# Substitutions in an antibody Fv against a lipocalin-like protein

A loop glutamate, met by three basic antibody side chains at once, was the most distinctive residue of the site examined here. It belonged to the target, a lipocalin-like domain-containing protein from unclassified Desulfobacterales. All structures and binding effects were computed with a model, and none was measured.

Target sequence: MKTFKIALFLVLMTILQTGCGTMNNAPGGNVPEDIRRVFVGMWEGEYVDHEGNLLRTWMQNRSEDGTYTIVFFHHTEEGIYKSTQKGKWWIDRHRFYEIAPDVMEEPEIYRFEILSENEIRFRSIVKDYEFIDRRIQDCHDVETI

Starting Fv: VH: QVQLLESGAVLARPGTSVKISCKASGFTISNYSIHWVKQRPGQGLEWIGGNSEQNGELMYDPKFQGRVTITADTSTSTVFMELSSLRSEDTAVYYCARLNKGRFRYWGQGTLVTVSS VL: DIQMTQSPSSLSASVGDRVTITCKASQDISERLSWYQQKPEKAPKSLIYYADILEDGVPSRFSGSGSGTDYTLTISSLQPEDFATYYCLQSYDSPYTFGGGTKVEIK

Backbone model:
Amino acid sequence: MKTFKIALFLVLMTILQTGCGTMNNAPGGNVPEDIRRVFVGMWEGEYVDHEGNLLRTWMQNRSEDGTYTIVFFHHTEEGIYKSTQKGKWWIDRHRFYEIAPDVMEEPEIYRFEILSENEIRFRSIVKDYEFIDRRIQDCHDVETI
Amino acid sequence: QVQLLESGAVLARPGTSVKISCKASGFTISNYSIHWVKQRPGQGLEWIGGNSEQNGELMYDPKFQGRVTITADTSTSTVFMELSSLRSEDTAVYYCARLNKGRFRYWGQGTLVTVSS
Amino acid sequence: DIQMTQSPSSLSASVGDRVTITCKASQDISERLSWYQQKPEKAPKSLIYYADILEDGVPSRFSGSGSGTDYTLTISSLQPEDFATYYCLQSYDSPYTFGGGTKVEIK
């Protein structure tokens, strides 16, 4: 049975974290472990421009060892194109950091707001944009999507 | 590796103009913000202007309004600052620097402009 | 314009001392505050940005703190190579403004 819809249940109980069996226990950053643990797992999101056009969607896995893989689906007039980034993530105090060395010169930095165990809002510290990651429960490799 | 190389020292007369170059290597200048900073001898740092990180629009300190023009040539990877109507208080070292995430991580070596009396 | 009041304007300290430099902004600058070290006849070097993020390669004895209007650079154990002038910069709003600088002299 797939477990990815049980996330609503975890708001009440925390006994079944939605991390898909990740056993690496190398937490990063200067933040309480219970806060950091909320970020671990499978997530999806979307970005819509100011005109209401869907520009991209994504699915990602943030692992407890501080690594991540994200798959973007870019929506263009010519079709949907896939791209993949891999890198490291961490939280230091009130900020979320990520770096994918193949595409980033230095870490991207976000302020975050934990809306629930299943929804996190991120706001860029530089550019005027924000997005929401929503937790999913399906345990599969994001690269195969 | 990121480098900014400025043009050589200039001796200028009052009332004339100077144009300083800042040649970039190791990055694409159209993807980044390049700003200019003034330092008079024995004095502190003073921001002049540059393009916004958010939307690319030129910004400058009003104290230089009407006298400073910042331009770029992407084909040569070079940013320019022209300062007109030179005065004795314009004698200073002029730095170009790359702005990212609200700070200047990479700096040129500085260009000394001396305005004779 | 946002004024940056940096203090002290100069100080003398011994190797191993803890040194604290402050910048106060005339309004809330939302941690858009960076710190620079400048040695004589050299370009400034970025140390810290966004109030407390240490640049790569900067020794861990340097740290930044603060929020709102009040910001601090700390050198936990002063070394001979830390003789320099230090500046803060706010990049919250145009025109960007530097603090007046703090000259650190090693006894």

Antibody residues are labelled heavy or light and numbered sequentially along each chain; all others belong to the target. The site combined an acidic patch (Glu105, Glu106, Glu108), a basic patch (Arg95, Arg111, Arg123) and nonpolar residues (Ile109, Ile125, Val126). Each trial was built on and compared with the best design so far, called the reference.

## Glycine in place of heavy Tyr32

Heavy Tyr32, in CDR-H1, formed a hydrogen bond with Glu105. Glycine was predicted to render the antibody less potent at binding the target, and was not kept. The variant could not be placed reliably on the site. Removing the side chain presumably cost both the bond and the support of the ring.

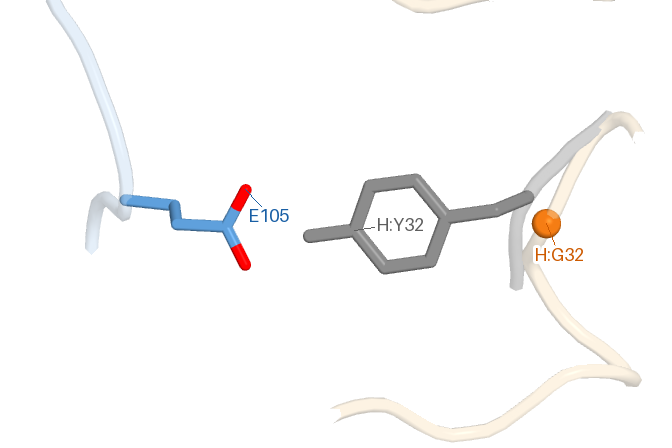
Glycine in place of heavy Tyr32, laid onto the earlier pose near Glu105, with the old side chain gray, the new residue orange and the target blue. Each close-up shows one of several predicted models, with close polar atoms joined by dashes; some don't hold up in repeat predictions, and the text doesn't count them.

## Aspartate in place of light Ser30, phenylalanine in place of light Tyr50

The backbone of light Ser30 bonded to Arg111, while light Tyr50 made a backbone hydrogen bond to Arg95 and lay against Ile125. Taken together, the substitutions were predicted to give much tighter binding, and the variant became the reference.

Both backbone bonds survived. Light Asp30 added a salt bridge to Arg111, and light Phe50 extended its packing to Arg95 and Arg111, although light Ile53 left Tyr97. A carboxylate complements arginine's charge and a ring can rest along its side chain, so either substitution could have contributed.

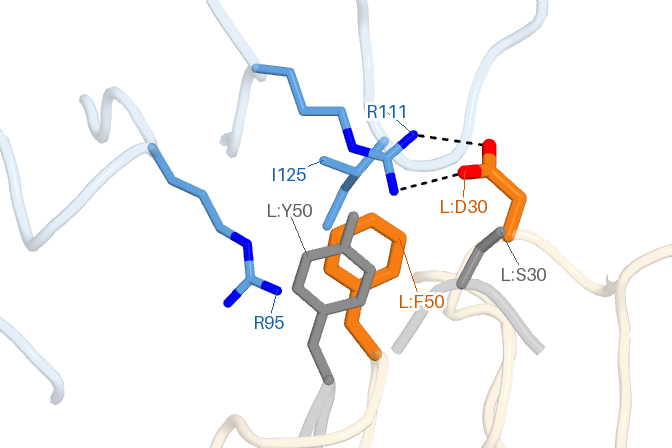
Light Asp30 and Phe50 in place of serine and tyrosine, with Arg95, Arg111 and Ile125.

## Lysine in place of heavy Arg103, serine in place of light Asp52

Heavy Arg103 formed a salt bridge with Glu106, and light Asp52 with Arg93 and Arg95. With both substitutions present, the modelled hold on the target loosened greatly, and the reference stood. No dependable complex emerged. Serine removed a complementary charge, and lysine lacks arginine's forked bonding geometry, but their effects could not be separated.

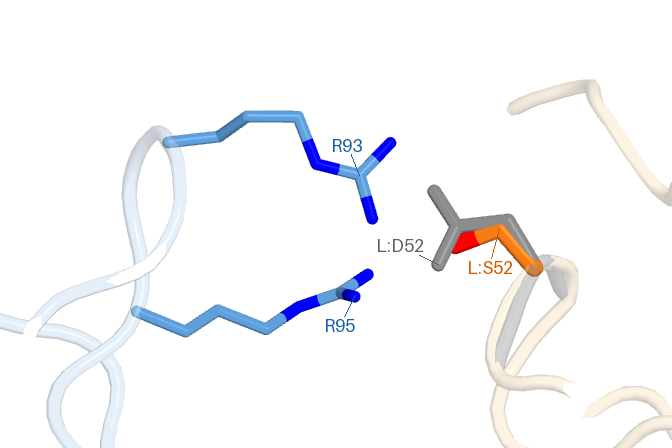
Serine in place of light Asp52, laid onto the earlier pose beside Arg93 and Arg95.

## Glycine in place of heavy Glu53, glutamate in place of heavy Arg105

Heavy Glu53 only grazed Val126, whereas heavy Arg105 paired with Glu106. In this model, the substitutions appeared to leave the antibody far worse at binding, and both were dropped. The binding orientation became uncertain. Repulsion between the new glutamate and Glu106 was the likelier cause, though glycine may also have loosened CDR-H2.

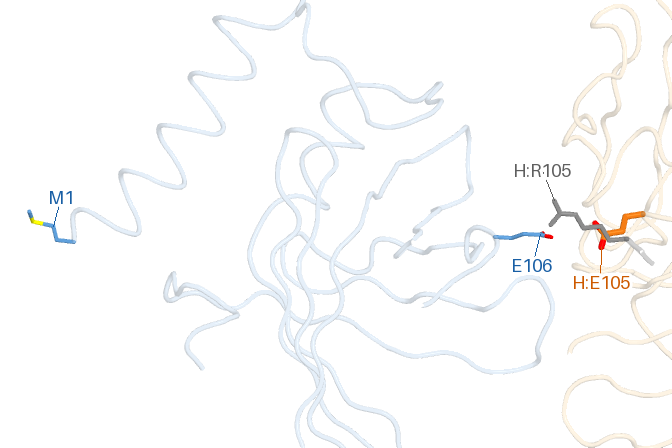
Glutamate in place of heavy Arg105, with the target's Glu106 and Met1.

## Tyrosine in place of heavy Gly102

Heavy Gly102, in CDR-H3, had no lasting contact with the target. Grafting tyrosine onto the reference sharply loosened its predicted grip, so glycine stayed. The ring reached Val126, but light Asp30 lost its backbone bond to Arg111. The loop may have needed glycine's small size or flexibility.

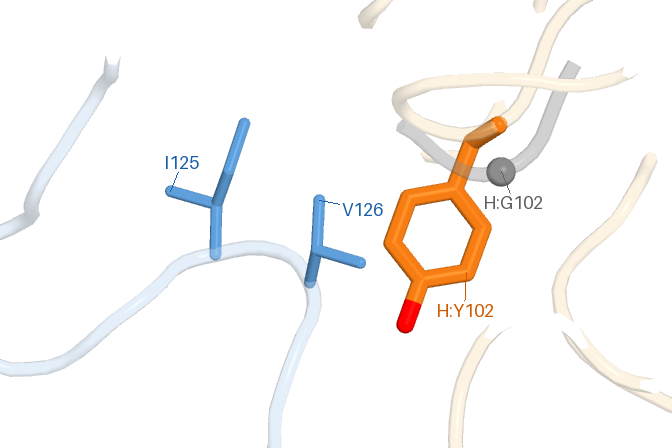
Tyrosine in place of heavy Gly102, near Ile125 and Val126.

## Phenylalanine in place of light Asp30

Light Asp30 held Arg111 through a backbone bond and a salt bridge. Phenylalanine rendered the antibody far less potent in predicted binding and was discarded. The model found no convincing placement. Since serine had been accommodated here, the ring's bulk probably added to the cost of losing the charge.

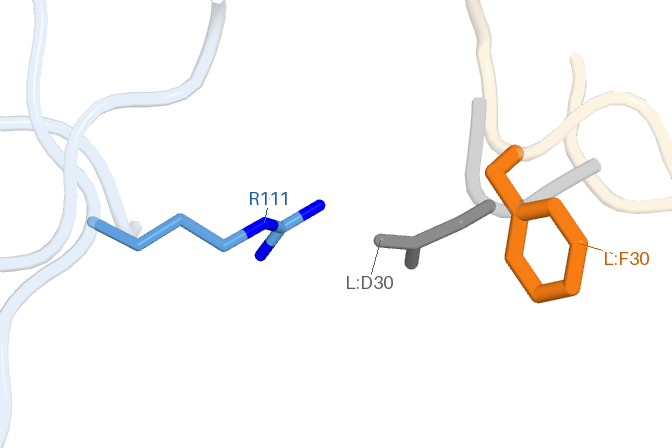
Phenylalanine in place of light Asp30, beside Arg111.

## Serine in place of heavy Glu53

Heavy Glu53 still made only glancing contact with Val126. Taken alone, the serine variant was predicted to bind about as tightly as the reference, which was retained.

Serine had no steady partner. Light Tyr49 gained contact with Ile125, while hydrogen bonds lapsed between heavy Lys101 and the Pro107 backbone, and between the light Phe50 backbone and Arg95. The glutamate evidently contributed little, strengthening the suspicion against the earlier charge reversal at heavy Arg105.

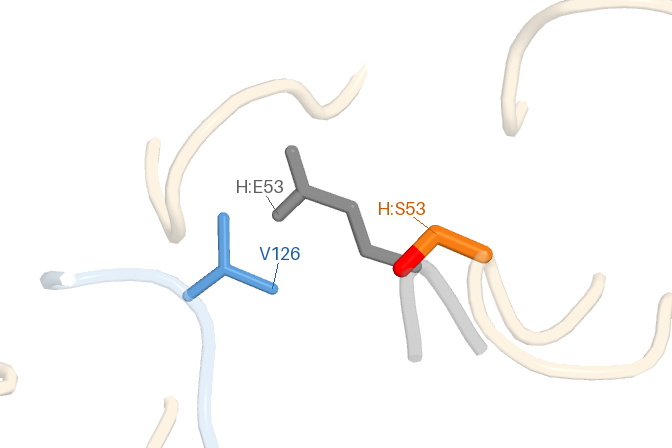
Serine in place of heavy Glu53, near Val126.

## Phenylalanine in place of light Arg32

Light Arg32 bonded to the backbone of Ile125 but sat close to the like charge of Arg111. Provided phenylalanine was present, the computed hold tightened, and this variant became the reference.

The ring lay against Lys127, and light Asp30 gained a salt bridge to Arg123. Heavy Glu53 settled against Val126 and light Tyr49 against Ile125, although heavy Lys101 lost its bond to Pro107. Relief of repulsion, together with the new packing, probably outweighed the lost hydrogen bonds.

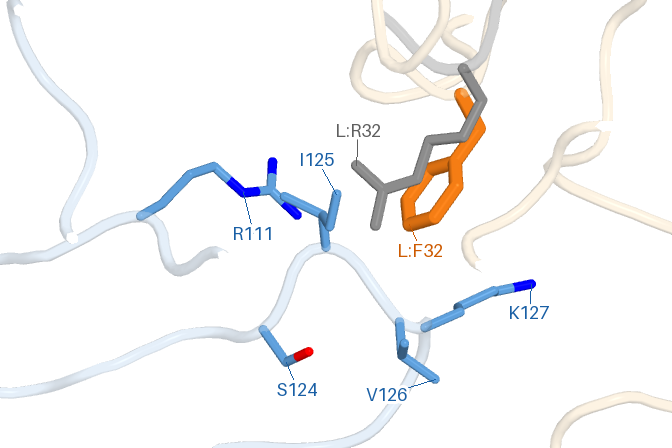
Phenylalanine in place of light Arg32, with Arg111 and the stretch from Ser124 to Lys127.

## Phenylalanine in place of heavy Tyr32, arginine in place of light Tyr49

Heavy Tyr32 both bonded to and rested against Glu105. Light Tyr49, a framework residue, covered Ile109 and Ile125. In the model, the pair appeared to leave the antibody worse at binding, and neither was kept.

Without the hydroxyl, heavy Phe32 scarcely reached Glu105. Light Arg49 left the isoleucines for a salt bridge with Glu106, while heavy Lys101 lost its own bridge there. The new charge thus seemed merely to replace an existing one, though either substitution could have caused the decline.

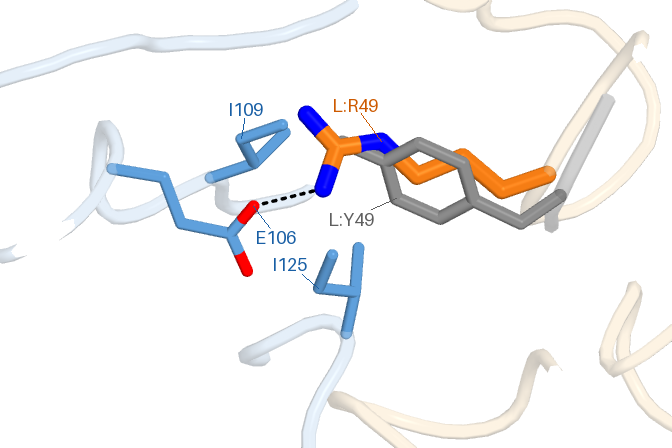
Arginine in place of light Tyr49, with Glu106, Ile109 and Ile125.

## Aspartate in place of heavy Lys101, tyrosine in place of light Phe50

Heavy Lys101 bridged Glu106 and Glu108 and touched Ile125. Light Phe50 lay against Arg95, Arg111 and Ile125. Grafting both substitutions onto the reference greatly weakened its predicted grip, and they were rejected.

The antibody shifted, with heavy Asp101 and light Glu55 both near the like charge of Glu106. Light Tyr50 kept the packing and bonded to Arg111, but the salt bridges from light Asp30 to Arg123 and light Glu31 to Arg111 broke. Repulsion was a plausible cause, although tyrosine's share remained unknown.

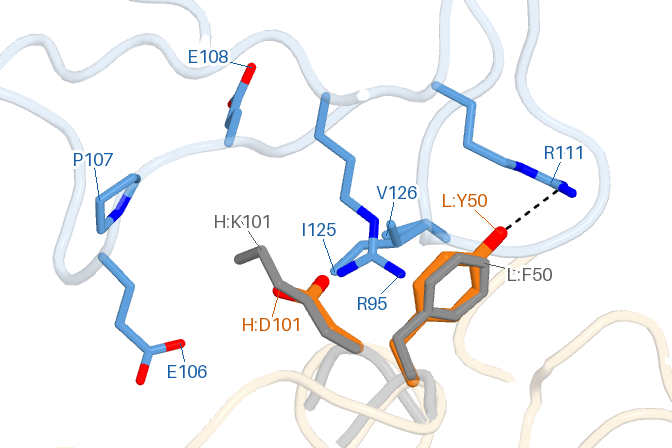
Heavy Asp101 and light Tyr50 in place of lysine and phenylalanine, with target residues including Arg95, Glu106, Glu108, Arg111 and Ile125.

## Asparagine in place of heavy Glu53, isoleucine in place of heavy Arg98

Heavy Glu53 now rested on Val126, and heavy Arg98 formed a salt bridge with Glu105. The substitutions were predicted to render the antibody much less potent at binding, so the reference remained.

Neither new residue engaged the target steadily. Heavy Tyr32 also lost its bond to Glu105, and heavy Lys101 left Glu108 while bonding to the Pro107 backbone. Given the earlier tolerance of serine at heavy position 53, losing the arginine probably mattered more.

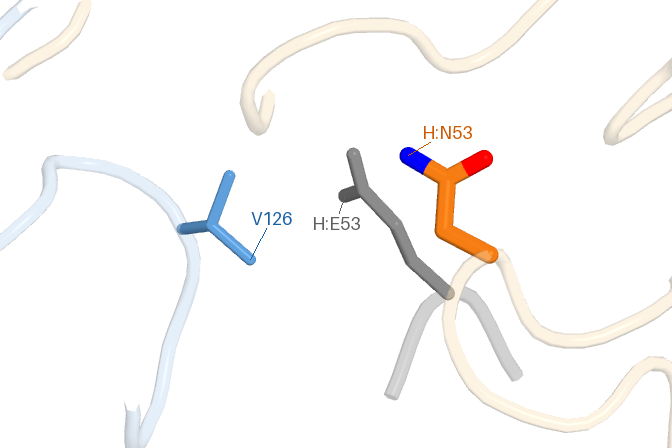
Asparagine in place of heavy Glu53, near Val126.

## Tyrosine in place of heavy Gln54

Heavy Gln54, in CDR-H2, leaned against Lys127. By itself, tyrosine was predicted to give weaker binding than the reference and was not adopted. It exchanged that contact for a hydrogen bond to the target's His50 and packing against Asp128. These contacts did not explain the decline.

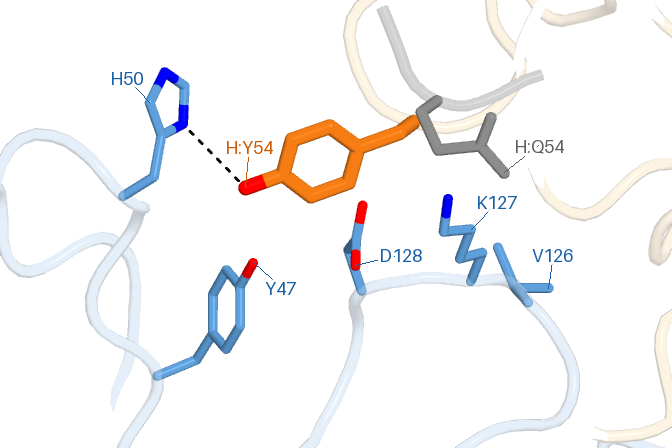
Tyrosine in place of heavy Gln54, with target residues including His50, Lys127 and Asp128.

## Leucine in place of light Phe50

The ring of light Phe50 spanned Arg95, Arg111 and Ile125. With leucine present, the modelled hold loosened greatly, and phenylalanine stayed.

Leucine made a backbone bond to Arg95 but packed against Ile125 alone. The antibody moved, and heavy Lys101 traded Glu108 and Ile125 for Pro107, Ile109 and Val126. A branched side chain apparently could not replace a flat ring against the arginines.

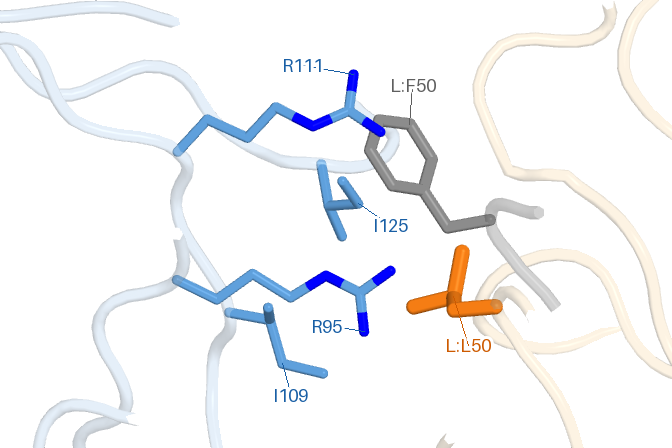
Leucine in place of light Phe50, with Arg95, Ile109, Arg111 and Ile125.

## Glutamine in place of heavy Lys101

Heavy Lys101 formed salt bridges with Glu106 and Glu108 and packed against both, as well as Ile125. In this model, glutamine appeared to leave the antibody better at binding, and it was carried forward.

In a shifted orientation, heavy Gln101 hydrogen-bonded to Glu106 and the backbones of Pro107 and Ile109, and lay against Ile125 and Val126. An amide both donates and accepts hydrogen bonds, and it probably suited this partly nonpolar spot better than either charge.

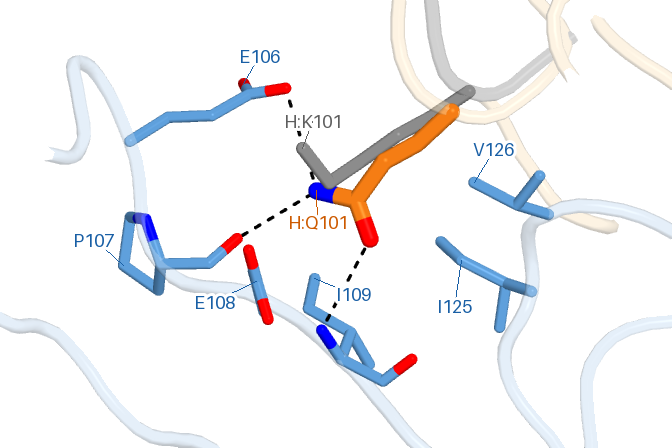
Glutamine in place of heavy Lys101, with Glu106, Pro107, Glu108, Ile109, Ile125 and Val126.

## The resulting design and the preferences of the site

The best design carried heavy Gln101 and light Asp30, Phe32 and Phe50. It had a confidently modelled interface and was predicted to bind far better than the starting Fv.

Final Fv: VH: QVQLLESGAVLARPGTSVKISCKASGFTISNYSIHWVKQRPGQGLEWIGGNSEQNGELMYDPKFQGRVTITADTSTSTVFMELSSLRSEDTAVYYCARLNQGRFRYWGQGTLVTVSS VL: DIQMTQSPSSLSASVGDRVTITCKASQDIDEFLSWYQQKPEKAPKSLIYFADILEDGVPSRFSGSGSGTDYTLTISSLQPEDFATYYCLQSYDSPYTFGGGTKVEIK

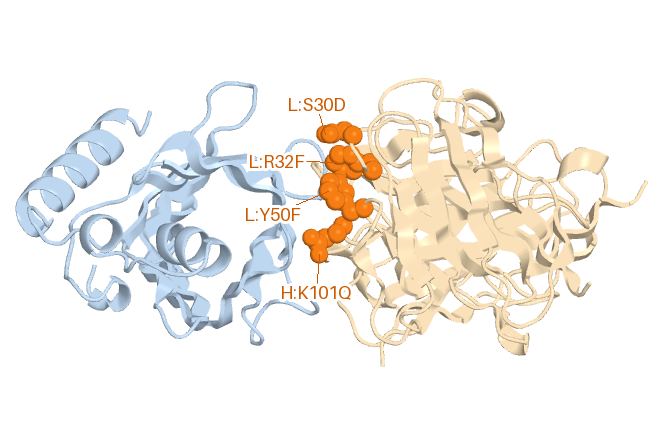
The final complex, with the target pale blue, the antibody pale orange and the substituted side chains as orange spheres.

At the acidic patch, the predictions favored heavy Tyr32 and Arg98 facing Glu105, and heavy Arg103 and Arg105 facing Glu106, although these arginines were changed only in paired substitutions. Heavy position 101 did best with a neutral amide that reached the target's backbone.

At the basic patch, they favored carboxylates at light position 30 and, less certainly, 52. Aromatic rings suited light positions 50 and 32, and probably 49, where they covered the target's arginines, isoleucines and Lys127. Heavy position 53 appeared to matter little.

The predictions argued against like charges near Glu106 or Arg111, leucine at light position 50, and bulky rings at light position 30 or heavy positions 54 and 102. A new contact was not enough, particularly when established ones were lost with it.